A surface of β-strands and loops that mixes aromatic and aliphatic side chains with polar and charged groups poses a double problem: a binder has to cover the nonpolar parts while supplying partners for any polar group it takes out of water. Such was the site on the target, a secretion system C-terminal sorting domain-containing protein from Bacteroidota. All structures and changes in binding described here were computed, and none was measured.

The target sequence was: MLASLSSVYAQNQTNNSQGEKGTLPVMFDSVRANVKNDLVQIGWCNLTEREVKYYMIERSANGTDFTPIYQQPPSRNLDDKASYTYIDSRPATGPNFYRIKVAITNGRMITSRILRAEMDFSNTGFTLYPNPVTGDECIISLASEWKGKYTLEVVNSSGLRIQQVMLSNQGNGISQAISLPAGTRPGIYVVRIKGGEYTASQLLVKK

The starting nanobody was: EVQLVESGGGLVQAGGSLRLSCVASGITFSIDSIAWYRQPPGNERDWVATIQRFYPNYADSVKGRFTVSRDNAKNTLYLQMNSLEPEDTATYYCWDGKKAIWGQGTLVTVSS

A model of the two together, with the target as the first chain:
């Protein structure tokens, strides 16, 4: 569960005070990134929050070139503890780097330390739903990182290919229904996918 | 241009229920970026609930009483509010964090 307003721990990630002589409007208690399935959960907690205009969650593939992925409004700006959680639902394969950039109303920016989360989609970028399937149709999903053209095959327990589908992923993912041939018997089937940079297989249970 | 429009606010007795809607116009909702906030009178906006992909999340103060959901075909985010308390009195806003825009807000008043 992703709670955003509970207890916090402090970790001050910056000592930079460009023109600042007193206490910081935001003192980070903690910042964290955790891989959960095919997602990255990003959290941060502040000891203080005042005059915050917004938090910008940024992501990078290389640790140096960051782009914004979400803007988080401040909670209360009462100079007290605040806690936040965000889920990056579309991380890239391989390393993902994150930071929290805080815009203060006076134009200052405060930046957290860089967080790293490693994503491996070799077994999770290809999903089938429902599985088990009780009708003739299931949805195949490919993650956006599986760019290119793919051939999907359904193979029965005797090794016979009973279905073949061509898929084309332009970089925004695929969610596409596939139909099993009429008269497909209940049993366990192997669904294979190959093309682009990826090859994978999964078991499909037909009831 | 994208706009967010909340509706469904009103006056309700403590213990009652309301269902708020947030409708996006112009383009499809970003499924991973929409949240509900509320601003009690004289206070700052507080986070209430977020739905990211299929995962709802709630502020502790509303857990078990509020339910967030969405209808992608209608570009609409819902907030079902049950067992309302006077402390739930606020203007309720939806927030799109990818586009960094607020809705206009809908006022909820819970009388004791």

Residues were numbered sequentially along each chain, without an antibody scheme. The target site comprised strand residues Leu39, Ile69 to Gln72 and Thr85 to Ile87, and loop residues Pro73 to Asn77, Ser89 and Arg90. Each nanobody mutant was made from, and compared with, the working design, the best obtained up to that point.

With Ser33→Ile/Ala100→Ile, predicted affinity decreased sharply. Ser33 in CDR1 had rested against target Tyr70, while Ala100 in CDR3 only grazed target Gln71. The mutant could not be placed reliably on the target. Crowding by the larger isoleucines was plausible, but neither mutation could be singled out.

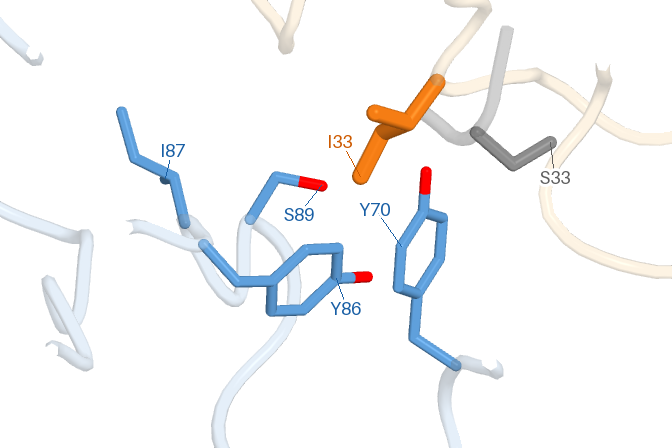
Ser33→Ile is overlaid on the earlier pose, with the old side chain gray, the new one orange, and target Tyr70, Tyr86, Ile87 and Ser89 blue. In every panel, a dashed line is a polar contact in that particular model; a bond that most other predictions lack is treated as absent in the text.

Gln52→Asp made the nanobody far less likely to bind, by the model. This CDR2 glutamine had lain against target Tyr86 and Ile87 and hydrogen-bonded to the Ile87 backbone. No dependable complex emerged with aspartate, which is shorter, charged and without a side-chain donor, and so probably could not reproduce that arrangement.

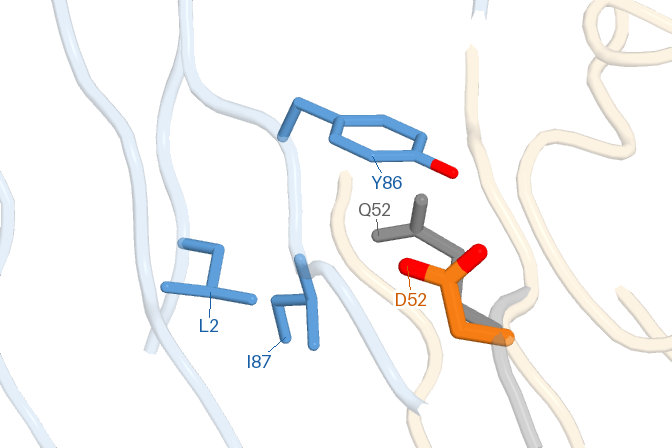
Gln52→Asp is superimposed on the earlier pose beside target Leu2, Tyr86 and Ile87.

Asn57→Ile, in CDR2, brought a large decrease in predicted affinity. Asn57 had made no persistent contact with the target, so the contacts did not explain why the mutant lacked a well-defined pose.

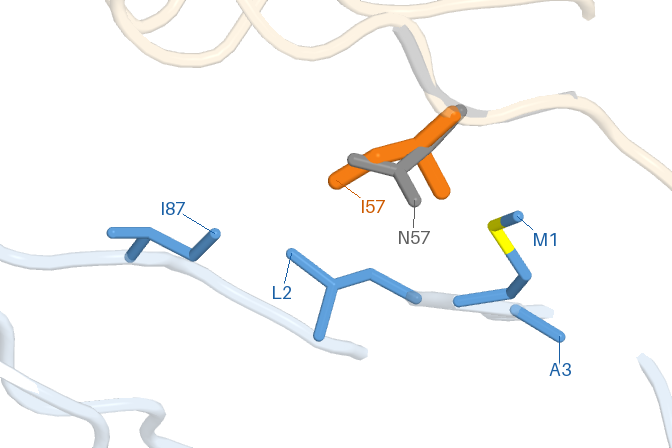
Asn57→Ile is laid onto the earlier pose with target Met1, Leu2, Ala3 and Ile87.

The Trp95→Val/Ala100→Asn mutant was much less likely to bind, by the model. Trp95 in CDR3 had covered target Gln71 and Pro73 and hydrogen-bonded to the Gln71 backbone. Valine offers neither the broad ring nor its NH donor, which may explain the uncertain placement, although the accompanying asparagine could have contributed.

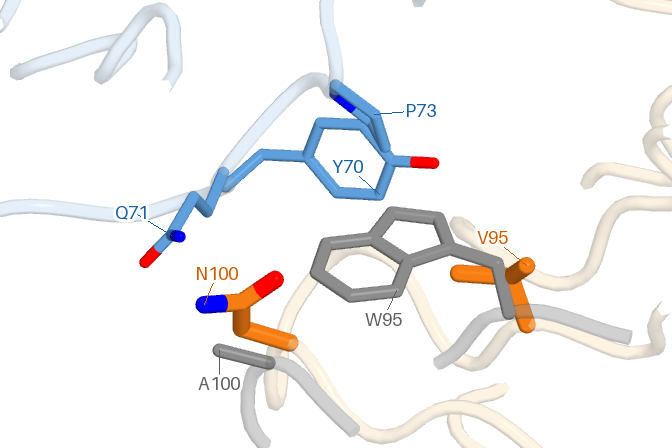
Trp95→Val/Ala100→Asn is overlaid on the earlier pose near target Tyr70, Gln71 and Pro73.

For Asn57→Met/Gly97→Asn, predicted affinity fell steeply. Gly97 in CDR3 had formed a main-chain hydrogen bond with the backbone of target Gln71, and the mutant had no credible pose. So close an approach may leave little room for a side chain, though the effect of binder Met57 could not be separated.

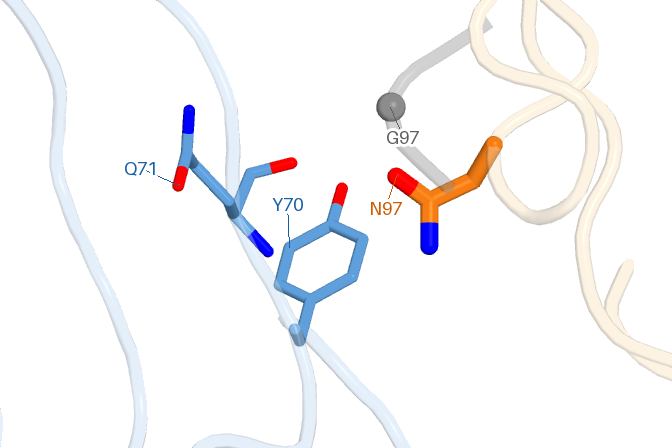
Gly97→Asn is shown with target Tyr70 and Gln71.

Asp32→Tyr/Tyr55→Pro greatly decreased predicted affinity. Binder Asp32 had touched and hydrogen-bonded to target Ser89, and binder Tyr55 had leaned on target Leu39. A bulky ring in CDR1, a proline restricting the CDR2 backbone, or both might have accounted for the unresolved complex.

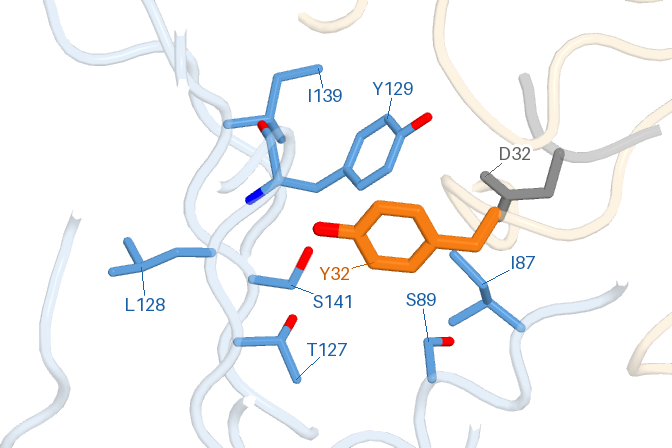
Asp32→Tyr appears among target residues including Ile87, Ser89 and Tyr129.

Ser33→Val alone left the nanobody far less likely to bind, by the model. Serine had fitted against target Tyr70, whereas valine gave no trustworthy pose. Together with the earlier isoleucine mutant, this suggested that a branched, nonpolar side chain suited the position poorly.

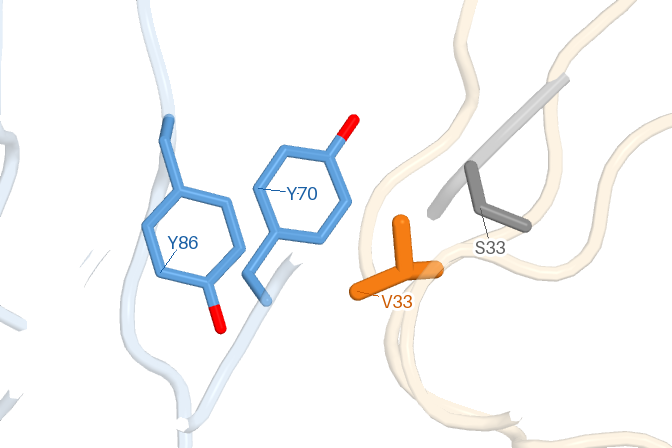
Ser33→Val is shown beside target Tyr70 and Tyr86.

With Lys98→Arg, in CDR3, predicted affinity increased. The lysine had only brushed target Ile69 and Tyr70; in the mutant the pose shifted, and the arginine lay near target Arg90. Like charges ordinarily repel, so this contact did not explain the gain. The mutant became the working design.

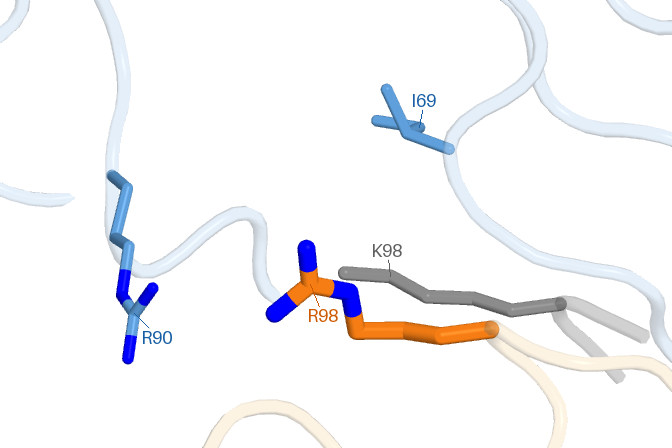
Lys98→Arg is shown with target Ile69 and Arg90.

Thr28→Asp/Pro56→Ile produced a large increase in predicted affinity. Thr28 in CDR1 had lacked a stable partner, but Asp28 formed a salt bridge with target Arg90; binder position 56 made no lasting contact before or after. As the nanobody repositioned, its Ser30 backbone gained a hydrogen bond to target Ser89, its Ser33 met target Tyr86, and its Tyr37 exchanged a hydrogen bond to target Gln72 for one to the Pro73 backbone. Binder Asp32 lost its hydrogen bond to target Ser89 and the salt bridge it had by then formed with Arg90. The new charge pair may have helped, but so may a CDR2 freed of proline. Both mutations were carried forward.

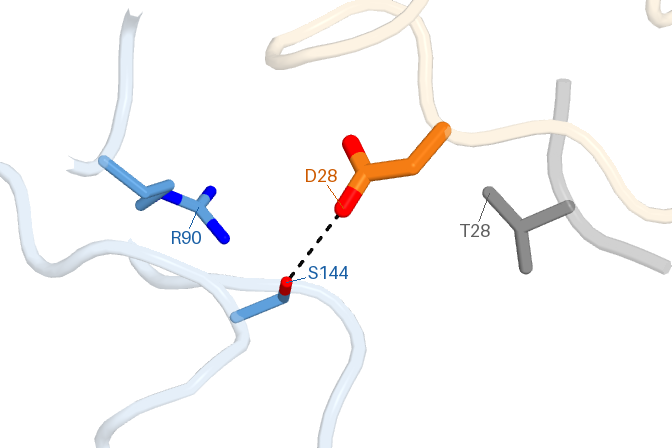
Thr28→Asp is shown near target Arg90 and Ser144, with the old binder laid onto the new pose.

After Asp28→Leu/Gly97→Tyr, the nanobody was much less likely to bind, by the model. Leucine could not keep the salt bridge to target Arg90, and tyrosine added a ring where the backbone had paired with target Gln71. Either change might have left the pose undetermined.

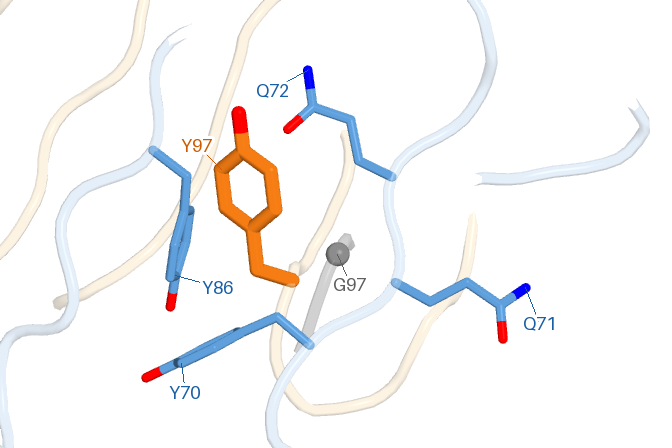
Gly97→Tyr is drawn with target Tyr70, Gln71, Gln72 and Tyr86.

Phe54→Glu, in CDR2, increased predicted affinity. Neither side chain held a steady contact with the target, but the pose moved and neighbouring binder Arg53 came to rest on target Ile87. The benefit was therefore presumably indirect, and Glu54 joined the working design.

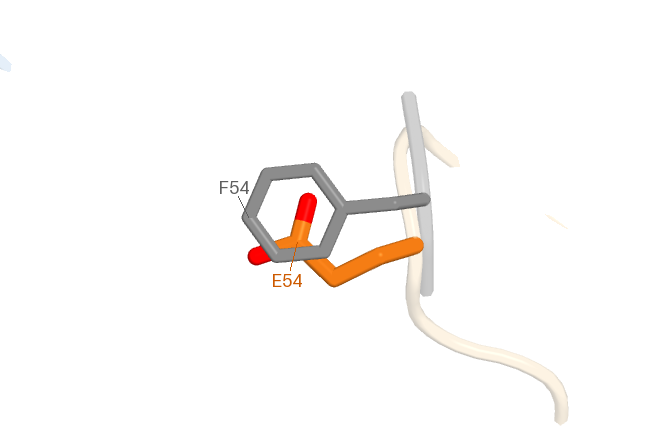
Phe54→Glu is shown with no target residue close enough to be drawn.

Asp28→Thr/Gly97→Gln caused predicted affinity to drop sharply. In the current working design, Asp28 no longer engaged the target consistently, whereas Gly97 still bonded to the backbone of target Gln71. This pointed to the glutamine as the likelier reason that no reliable complex was found, without isolating it.

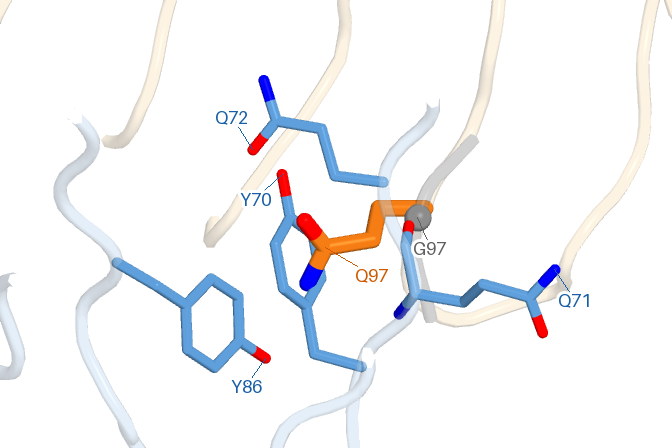
Gly97→Gln is superimposed on the earlier pose with target Tyr70, Gln71, Gln72 and Tyr86.

The Gln52→Phe mutant was, by the model, far less likely to bind. A phenyl ring could in principle pack against target Tyr86 and Ile87, but could not replace the amide's hydrogen bond to the Ile87 backbone. The absence of a convincing pose suggested that nonpolar contact alone was insufficient.

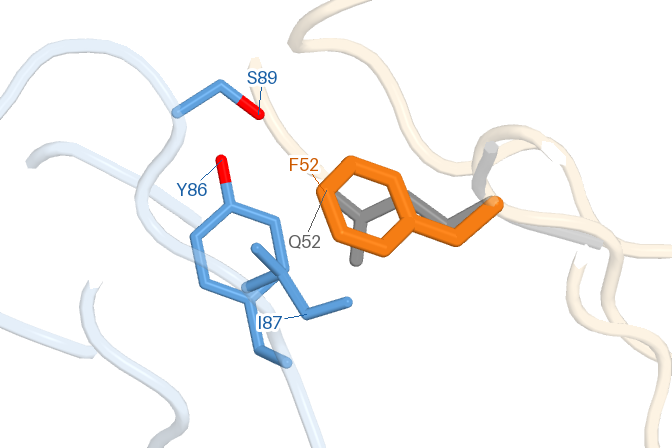
Gln52→Phe is laid onto the earlier pose beside target Tyr86, Ile87 and Ser89.

With Ser30→Thr/Gln52→Trp, predicted affinity decreased greatly, and the mutant's placement was uncertain. Binder Ser30 had bonded to target Ser89 through its backbone, which threonine retains. Losing the glutamine's fit against target Tyr86 and Ile87 seemed the likelier cause, given the single mutants at that position.

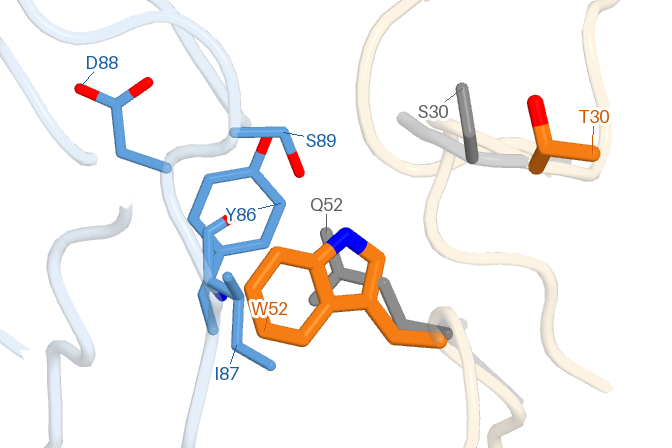
Ser30→Thr/Gln52→Trp is overlaid on the earlier pose with target Tyr86, Ile87, Asp88 and Ser89.

Gly97→Tyr by itself made binding far less likely, by the model. Glycine had paired with the backbone of target Gln71, and tyrosine yielded no settled pose. This mutation thus sufficed without a change at binder position 28, consistent with a shortage of space that could also have affected asparagine and glutamine.

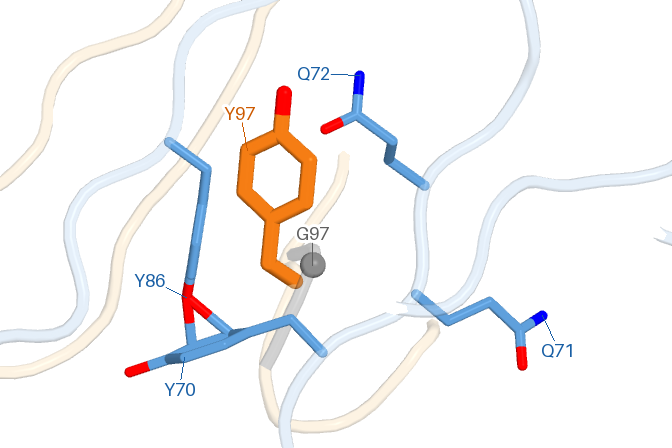
Gly97→Tyr appears beside target Tyr70, Gln71, Gln72 and Tyr86.

The best design overall carried Thr28→Asp/Phe54→Glu/Pro56→Ile/Lys98→Arg, and its predicted affinity was far above that of the start. Its sequence was: EVQLVESGGGLVQAGGSLRLSCVASGIDFSIDSIAWYRQPPGNERDWVATIQREYINYADSVKGRFTVSRDNAKNTLYLQMNSLEPEDTATYYCWDGRKAIWGQGTLVTVSS

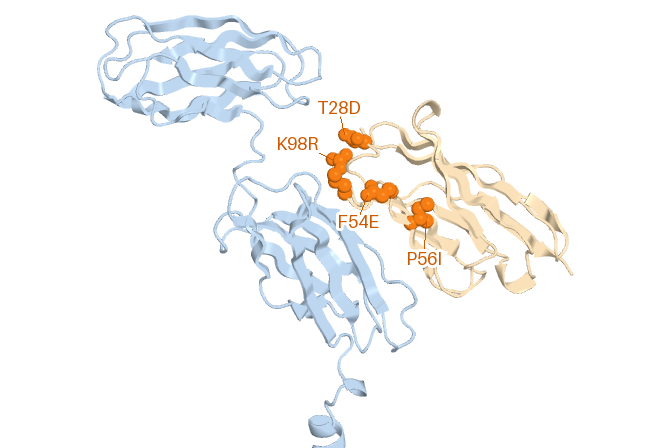
The whole final complex is shown with the target pale blue, the binder pale orange and the side chains that differ from the start as orange spheres.

In this confidently modelled interface, binder Trp95 and Gly97 hydrogen-bonded to the backbone of target Gln71, while binder Tyr37, Trp95 and Trp102 gathered around target Pro73. Framework residues Trp47 and Glu44 bonded to target Ser75 and Asn77, respectively. Binder Gln52, Arg53 and Tyr55 covered target Ile87, and in CDR1, Ser30 met target Ser89, Ile31 met Arg90, and Ser33 met Tyr70 and Tyr86.

The predictions therefore favored a binder that satisfied the target's backbone while packing closely around it: glutamine at 52, glycine at 97, a small serine at 33 and, less certainly, tryptophan at 95. They also favored Asn57, Arg98, Glu54 and the Asp28/Ile56 pair, for reasons the contacts left largely unexplained. They disfavored aspartate or aromatic rings at 52, branched nonpolar side chains at 33, and added bulk at 97.